# Tracing side-chain changes in a minibinder for a Dipteronia lectin domain

The target is a jacalin-type lectin domain-containing protein from Dipteronia, and the sequence shown may be one domain of it. The site spans strands and neighbouring loops, mixing hydrophobic side chains, exposed backbone and charged residues. A 90-residue minibinder meets it mainly through helices 1 and 4.

Target sequence: METVNIGLWGDDQNGDTWDFPPPSTDSSLKEIYIEYGEIVNLLRFTSIDNKTGATTTSGTFGGPGVKNATASIKVPTEYLISISGTTKPDTKSGHVVIESLTFNPSDNTKPPYGPYGPTPPTGSDFKVPIERGKVVGFFGRQIKGGHITAIGSHVIP

Starting binder: SEKYKRALRLVSKIDQEVTKAMDTGDFEKAINFIDKSFEEEKNKLKEKELKDFFEEAKKSLKKKPDTPEEKKKVMKEINKAEKKFLKSYL

Predicted starting complex, target first:
Amino acid sequence: METVNIGLWGDDQNGDTWDFPPPSTDSSLKEIYIEYGEIVNLLRFTSIDNKTGATTTSGTFGGPGVKNATASIKVPTEYLISISGTTKPDTKSGHVVIESLTFNPSDNTKPPYGPYGPTPPTGSDFKVPIERGKVVGFFGRQIKGGHITAIGSHVIP
Amino acid sequence: SEKYKRALRLVSKIDQEVTKAMDTGDFEKAINFIDKSFEEEKNKLKEKELKDFFEEAKKSLKKKPDTPEEKKKVMKEINKAEKKFLKSYL
């Protein structure tokens, strides 16, 4: 079970790296906790081992936002195919930030998880048009205690 | 397949450079990255399909979109070319 890293969008030079790889050879993303406002502030991920049912939860990446949401993926029948969102220059920090983020599920009969961010976003879109694949983890950059500056995904194609 | 994984990584890198161009206005940097990537990848990926994708992406980037609506239109054009390229490996 090999993954491809898709991304990194956002600031690829500054901030602290973070990584949440699949915790086992047969694991699924179960939950994404997100805090946001005018930008994406905080992410926390939970995976479940498909054989044992054991869960693994990441640390928190970023810092507090004014809004929050939880994407609860309906494992085992649902999985994420991709992420999409927007990036923008942040004039305050001089860095690029993740303005908005959407998690795109395999079940296209319901709305995706998100978008999380301003309505409407003003930044530049990112989206890889993947029609098949399974997102099993994430990686990125952050300002610790602040916000998310970059994101990418670990995908089984 | 290993070629599909390589194609995915390349598409994600192109998409990164396009997004940076939209944010900074530096479309020549994205175009140069595409040209360099062609030389690196032409013997490792389907050359005709890669050339077709890259020419479509460059044509779109040369429009130098400025307004949000122009940027969305150009991004849709590039994503369509990306999708066609990736489908050639399925």
């Amino acid at each position: 079970m090999e993954t491809v890293n898709i991304g990194l969008w956002g600031d690829d030079q500054n901030g602290d790296t973070w990584d949440f790889p699949p915790p086992s050879t047969d694991s699924s993303l179960k939950e994404i906790y997100i805090e946001y406002g005018e930008i994406v502030n905080l992410l926390r991920f939970t995976s479940i081992d498909n054989k044992t049912g054991a869960t693994t939860t990441s640390g928190t990446f970023g810092g507090p936002g004014v809004k929050n949401a939880t994407a609860s993926i309906k494992v085992p029948t649902e999985y994420l195919i991709s992420i999409s969102g927007t990036t923008k220059p942040d004039t305050k920090s001089g860095h690029v930030v993740i303005e908005s983020l959407t998690f795109n599920p395999s079940d296209n009969t319901k709305p995706p998880y998100g978008p999380y961010g301003p309505t409407p976003p003003t930044g530049s879109d990112f989206k890889v048009p993947i029609e098949r694949g399974k997102v099993v983890g994430f990686f990125g950059r952050q300002i610790k205690g602040g916000h998310i500056t970059a994101i990418g995904s670990h995908v089984i194609p | 397949s290993e070629k599909y994984k390589r194609a995915l990584r390349l598409v994600s890198k192109i998409d990164q450079e396009v997004t940076k161009a939209m944010d900074t206005g530096d479309f020549e940097k994205a175009i140069n990255f595409i040209d360099k990537s062609f030389e690196e990848e032409k013997n490792k990926l389907k050359e005709k399909e890669l050339k077709d994708f890259f020419e479509e992406a460059k044509k779109s980037l040369k429009k130098k979109p400025d307004t949000p609506e122009e940027k969305k239109k150009v991004m849709k054009e590039i994503n369509k070319a990306e999708k066609k390229f990736l489908k050639s490996y399925l």

Every structure and outcome here is computed, and none is measured. Each mutant is built from and compared with the baseline, the best design so far. Target residues are labelled as such, and all others are the binder's.

## 1. p.Thr19Asn

With p.Thr19Asn, predicted affinity is higher, and this mutant becomes the baseline. On helix 1, Thr19 rests against target Thr87 and hydrogen-bonds to the backbone of target Asp125. Asparagine keeps that bond, adds bonds to target Thr87 and the target Ser124 backbone, and reaches target Trp9. Its amide both donates and accepts hydrogen bonds, which probably suits this polar patch enough to offset Asp15 losing contact with target Trp9.

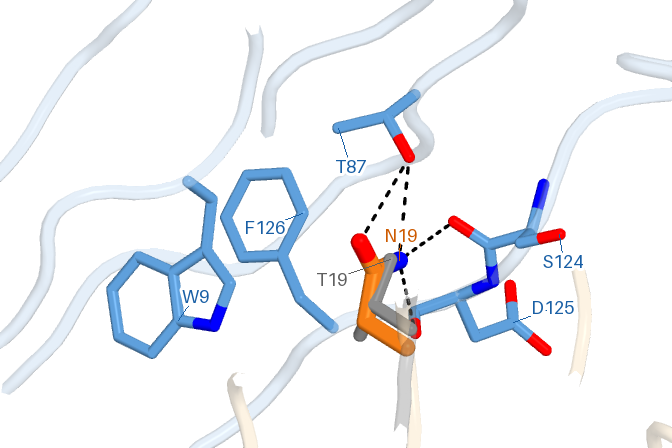
The p.Thr19Asn change, old side chain gray and new orange, with target Trp9, Thr87, Ser124 and Asp125 in blue. Each close-up shows one of several predicted models, with close polar atoms joined by dashes; some don't hold up in repeat predictions, and the text doesn't count them.

## 2. p.Val11Ile

Predicted affinity is about the same after p.Val11Ile, so the baseline stays. Either side chain on helix 1 only grazes target Val128, and Asp15 loses its contact with that residue. The extra carbon appears to add nothing useful.

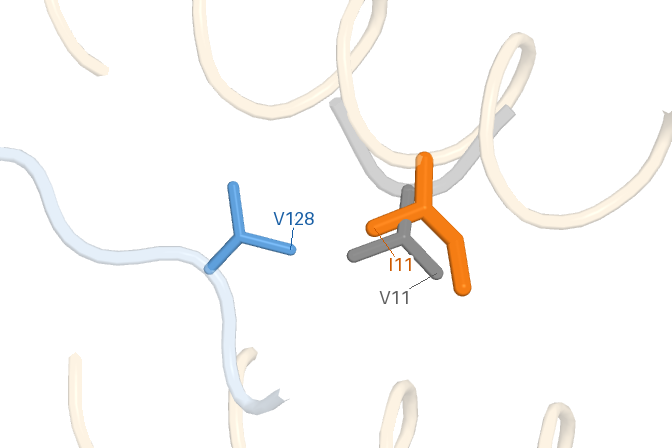
The p.Val11Ile change beside target Val128.

## 3. p.Met75Arg and p.Lys83Glu

Together, p.Met75Arg and p.Lys83Glu on helix 4 give lower predicted affinity and are dropped. Arg75 bonds to the backbone of target Asp125, a residue methionine hardly reaches. Glu83, however, replaces a salt bridge to target Glu131 with neighbouring negative charges. Leu8 also loses contact with target Ile130, and Gln16 its bond to target Gly7. Repulsion is a plausible cause, but neither change is tested alone.

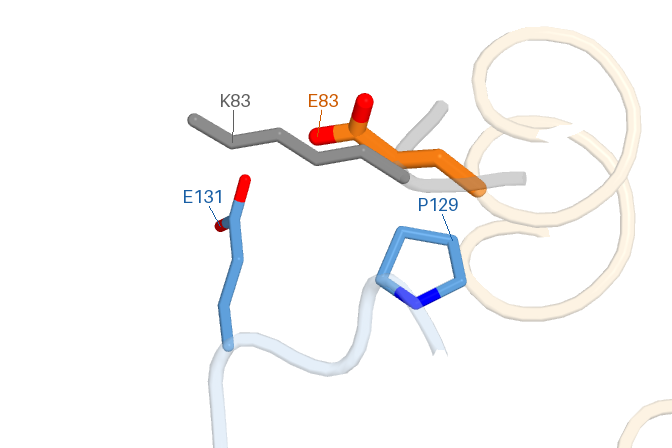
The p.Lys83Glu change with target Pro129 and Glu131.

## 4. p.Ser12Leu

The p.Ser12Leu mutant has far lower predicted affinity and is discarded. In the baseline, Ser12 on helix 1 lies against target Ile6 and hydrogen-bonds to the target Gly7 backbone. The mutant cannot be placed reliably on the target, so its contacts are unknown. Leucine lacks the hydroxyl and may be too bulky for so close an approach.

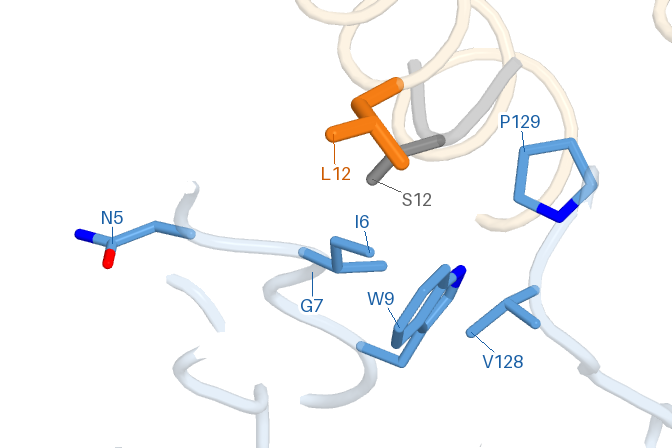
The p.Ser12Leu change with target Ile6, Gly7, Trp9 and Val128.

## 5. p.Leu8Glu and p.Val11Ala

Combining p.Leu8Glu and p.Val11Ala on helix 1 makes predicted affinity far lower, and neither is kept. Leu8 sits among target Val4, Ile6 and Ile130, while Val11 skims target Val128. No dependable binding arrangement emerges for the mutant. Burying a charge in that hydrophobic patch is probably costly, though the smaller Ala11 may contribute.

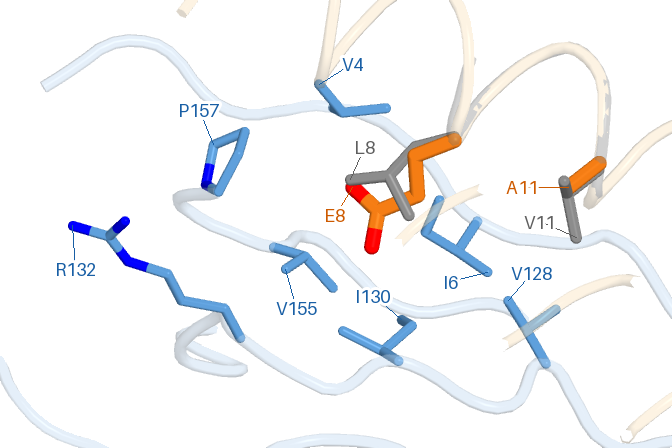
The p.Leu8Glu and p.Val11Ala mutant overlaid on the baseline's pose, with target Val4, Ile6, Val128 and Ile130.

## 6. p.Lys83Phe

The p.Lys83Phe change leaves predicted affinity essentially unchanged and is not adopted. Phenylalanine still lies against target Pro129 and Glu131 but cannot form lysine's salt bridge. That bridge therefore seems dispensable, at least when a ring supplies the packing.

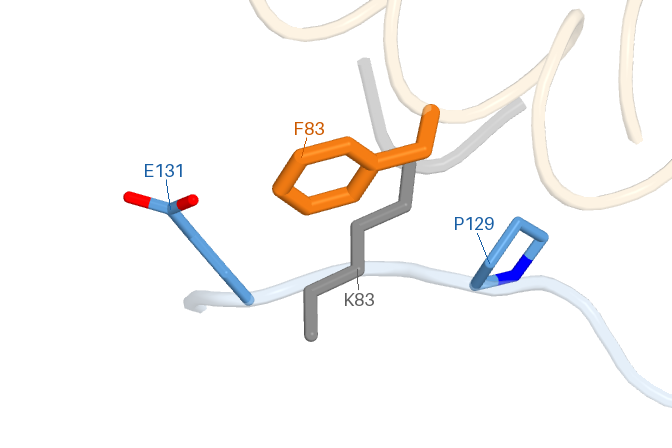
The p.Lys83Phe change beside target Pro129 and Glu131.

## 7. p.Asp23Asn

Predicted affinity is higher with p.Asp23Asn, which joins the baseline. On helix 1, both residues hydrogen-bond to target Thr87 and Ser124 and touch target Pro89. Elsewhere, Asn19 gains packing against target Thr87, and Asn79 gains a bond to the target Lys127 backbone. A neutral amide sheds water more cheaply than a carboxylate, which may explain its advantage with the same partners.

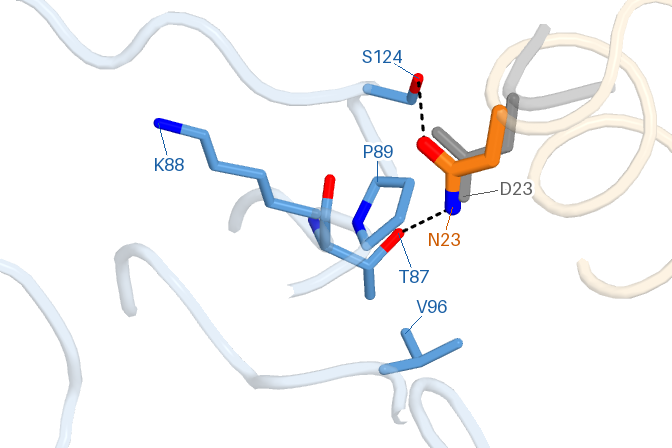
The p.Asp23Asn change with target Thr87, Pro89 and Ser124.

## 8. p.Lys83Arg

For p.Lys83Arg, predicted affinity is similar to the baseline's, and lysine stays. Arginine reproduces the packing against target Pro129 and Glu131 and the salt bridge to the latter. These long, positive side chains look interchangeable here.

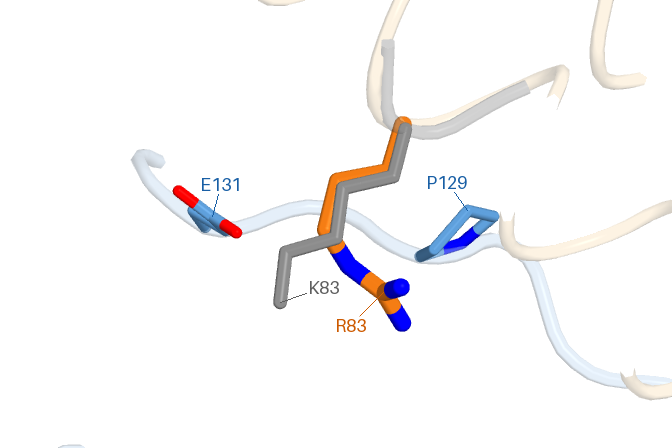
The p.Lys83Arg change next to target Pro129 and Glu131.

## 9. p.Asn19Gln and p.Leu90Arg

Pairing p.Asn19Gln with p.Leu90Arg gives much lower predicted affinity, so the baseline stands. The longer Gln19 keeps asparagine's hydrogen-bond partners, but its packing shifts from target Trp9 and Thr87 to target Ser124 and Phe126. At the binder's C-terminus, Leu90 leans on target Arg132, which the like-charged Arg90 scarcely meets. Asp15 loses contact with target Val128, and Asn79 its bond to target Lys127. A poorer fit at position 19, repulsion at 90, or both could be responsible.

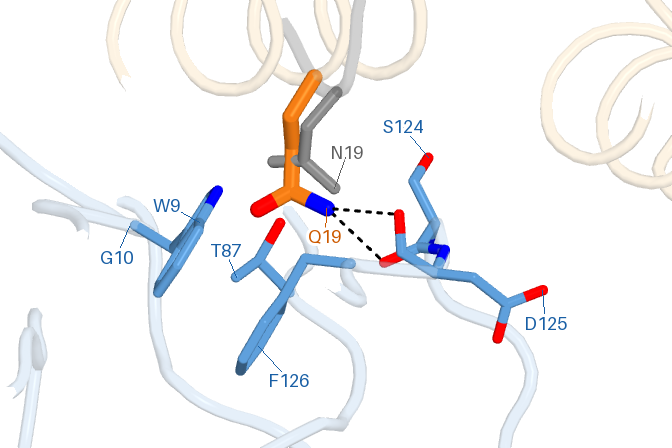
The p.Asn19Gln change with target Trp9, Thr87, Ser124, Asp125 and Phe126.

## 10. p.Asn79Gly

Predicted affinity holds roughly steady with p.Asn79Gly, which is not carried forward. Glycine on helix 4 gives up the bond to the target Lys127 backbone and only brushes target Pro129. That bond apparently contributes little, perhaps because water can replace it.

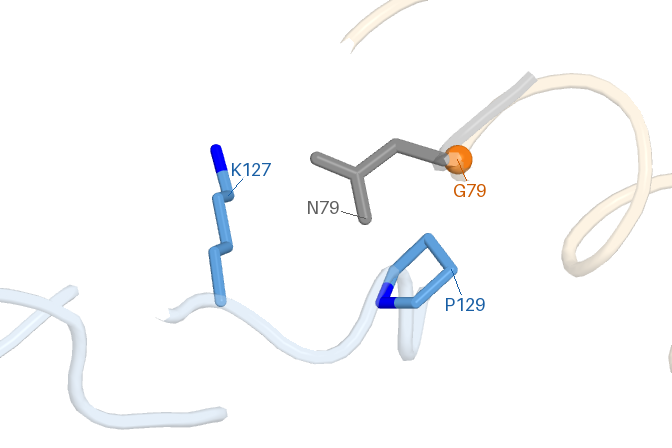
The p.Asn79Gly change near target Lys127 and Pro129.

## 11. p.Asp15Met and p.Asn19Met

The mutant carrying p.Asp15Met and p.Asn19Met has far lower predicted affinity and is set aside. On helix 1, position 15 switches its packing from target Val128 to target Trp9. Met19 contacts target Trp9, Ser124, Asp125 and Phe126 but makes none of asparagine's hydrogen bonds, and Asn23 loses touch with target Pro89. Covering polar groups without bonding to them is a likely penalty, although the two changes cannot be separated.

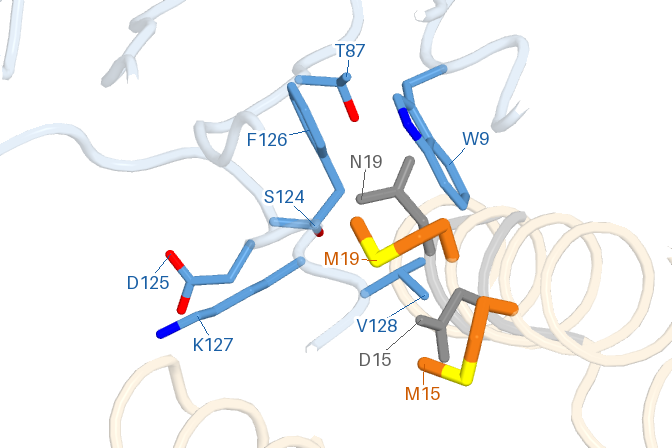
The p.Asp15Met and p.Asn19Met changes with target Trp9, Thr87, Ser124, Asp125 and Val128.

## 12. p.Glu2Leu

After p.Glu2Leu, predicted affinity is about level, and the baseline is retained. Binder Glu2, at the start of helix 1, lies near the similarly negative target Glu2. Leucine removes that pairing but finds no lasting contact of its own.

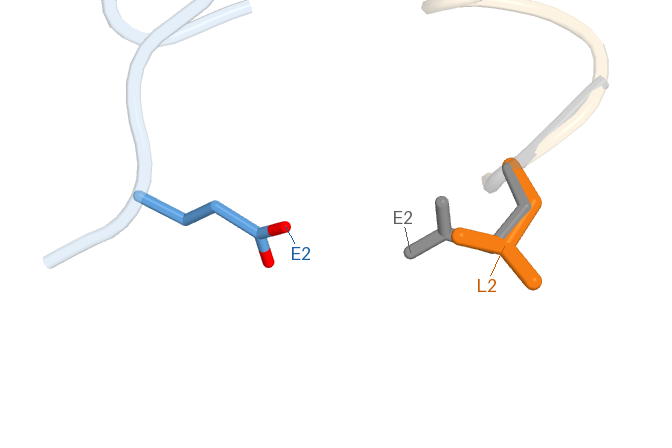
The binder's p.Glu2Leu change with target Glu2.

## 13. p.Glu2Gln

The p.Glu2Gln mutant shows no appreciable shift in predicted affinity and is not kept. Glutamine preserves glutamate's shape without its charge and has no stable target partner. As neither neutral replacement helps, repulsion from target Glu2 is probably weak.

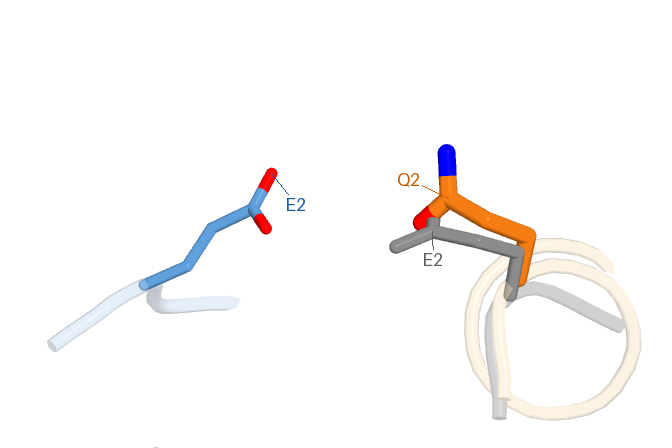
The binder's p.Glu2Gln change with target Glu2.

## 14. p.Lys20Pro and p.Asn23Gly

With p.Lys20Pro and p.Asn23Gly, predicted affinity is far lower, and both are dropped. Pro20 loses lysine's salt bridge to target Asp12. Gly23 loses the bonds to target Thr87 and Ser124 and the contact with target Pro89. Also gone are Asn19's packing against target Thr87, Asn79's bond to target Lys127 and Lys87's bridge to target Glu131. Proline and glycine both tend to destabilize helices, so either could compound these losses by disturbing helix 1.

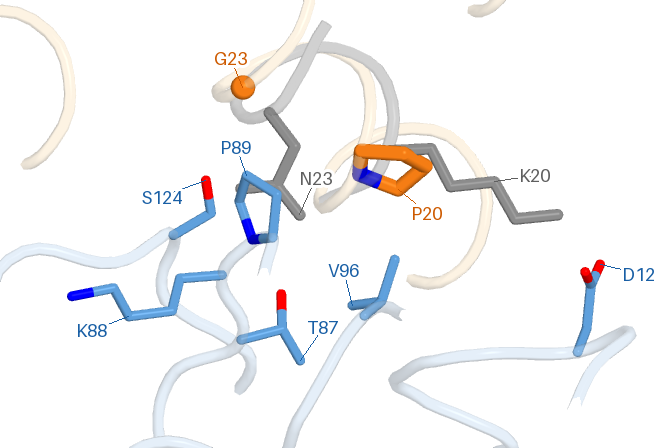
The p.Lys20Pro and p.Asn23Gly changes with target Asp12, Thr87, Pro89 and Ser124.

## 15. p.Met75Ala and p.Glu82Met

Introducing p.Met75Ala and p.Glu82Met on helix 4 yields higher predicted affinity, and both enter the baseline. Position 75 has only glancing contact before and after. Met82, like glutamate, rests on target Pro129, whose nonpolar ring may prefer an uncharged neighbour. Asp15 regains its bond and packing with target Trp9 and bonds to the target Lys127 backbone, while Leu8 loses contact with target Ile6. The gain cannot be assigned to either change alone.

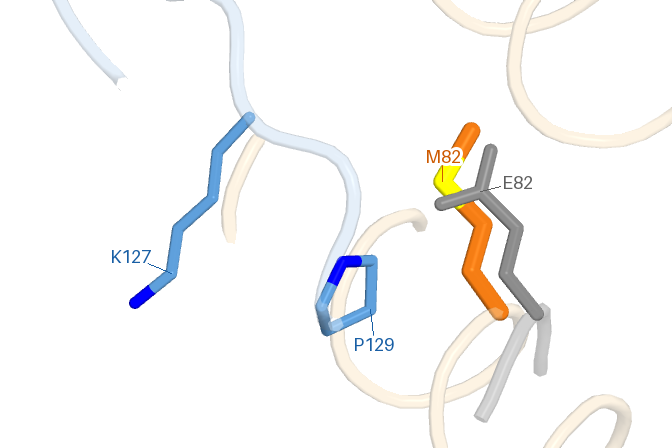
The p.Glu82Met change with target Lys127 and Pro129.

## 16. p.Leu86Lys

Predicted affinity is far lower for p.Leu86Lys, so leucine remains. Leu86 on helix 4 lies against target Pro129. Lysine keeps that contact, bonds to the proline's backbone and forms a salt bridge with target Glu131. Meanwhile, Lys83 and Lys87 lose their contacts with that glutamate. The contacts alone do not explain so large a drop, but partly burying a charge near other lysines may be expensive.

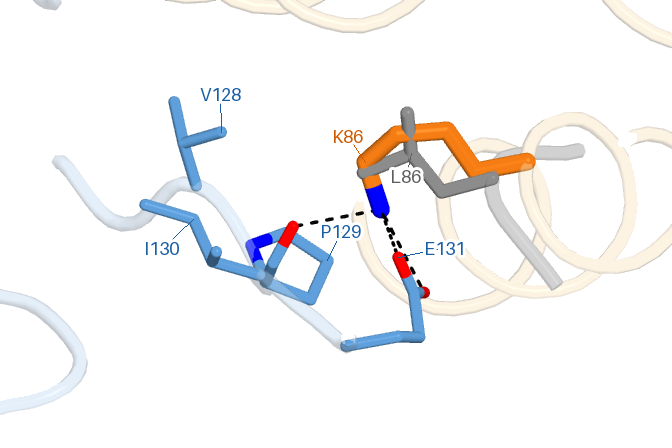
The p.Leu86Lys change with target Val128, Pro129, Ile130 and Glu131.

## The resulting design

The best design is mutant 15, carrying p.Thr19Asn, p.Asp23Asn, p.Met75Ala and p.Glu82Met. Its predicted affinity is far higher than the starting binder's, and its interface is modelled with confidence.

Final binder: SEKYKRALRLVSKIDQEVNKAMNTGDFEKAINFIDKSFEEEKNKLKEKELKDFFEEAKKSLKKKPDTPEEKKKVAKEINKAMKKFLKSYL

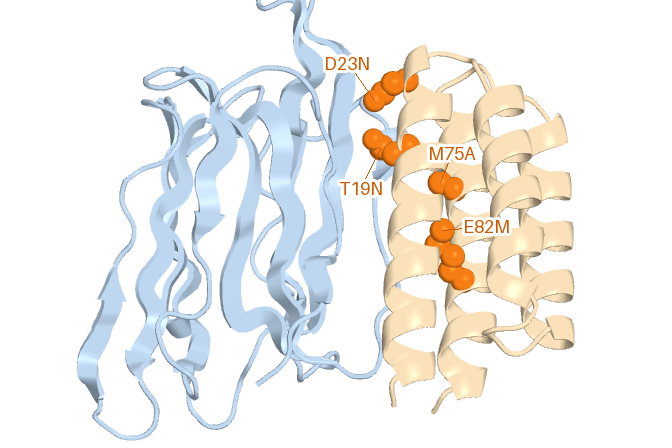
The final complex, target pale blue and binder pale orange, with side chains that differ from the start as orange spheres.

## What this target wants from a binder

On helix 1, the predictions favor asparagines at positions 19 and 23, whose compact, neutral amides hydrogen-bond around target Thr87 and Ser124. They favor small, polar Ser12 against the target backbone and, on evidence from a paired change, hydrophobic Leu8 near target Ile130. Asp15, Gln16 and Lys20 add polar contacts whose individual worth is untested.

On helix 4, the predictions favor nonpolar packing around target Pro129, from Leu86 and possibly Met82, which is tested only alongside Ala75. Position 83 accepts lysine, arginine or phenylalanine, and positions 2, 11 and 79 tolerate the single changes tried.

The predictions argue against bulk at position 12 and lysine at 86. Paired changes also suggest avoiding negative charge at 8 or 83, longer side chains at 19, arginine at 90, and proline or glycine where helix 1 meets the target.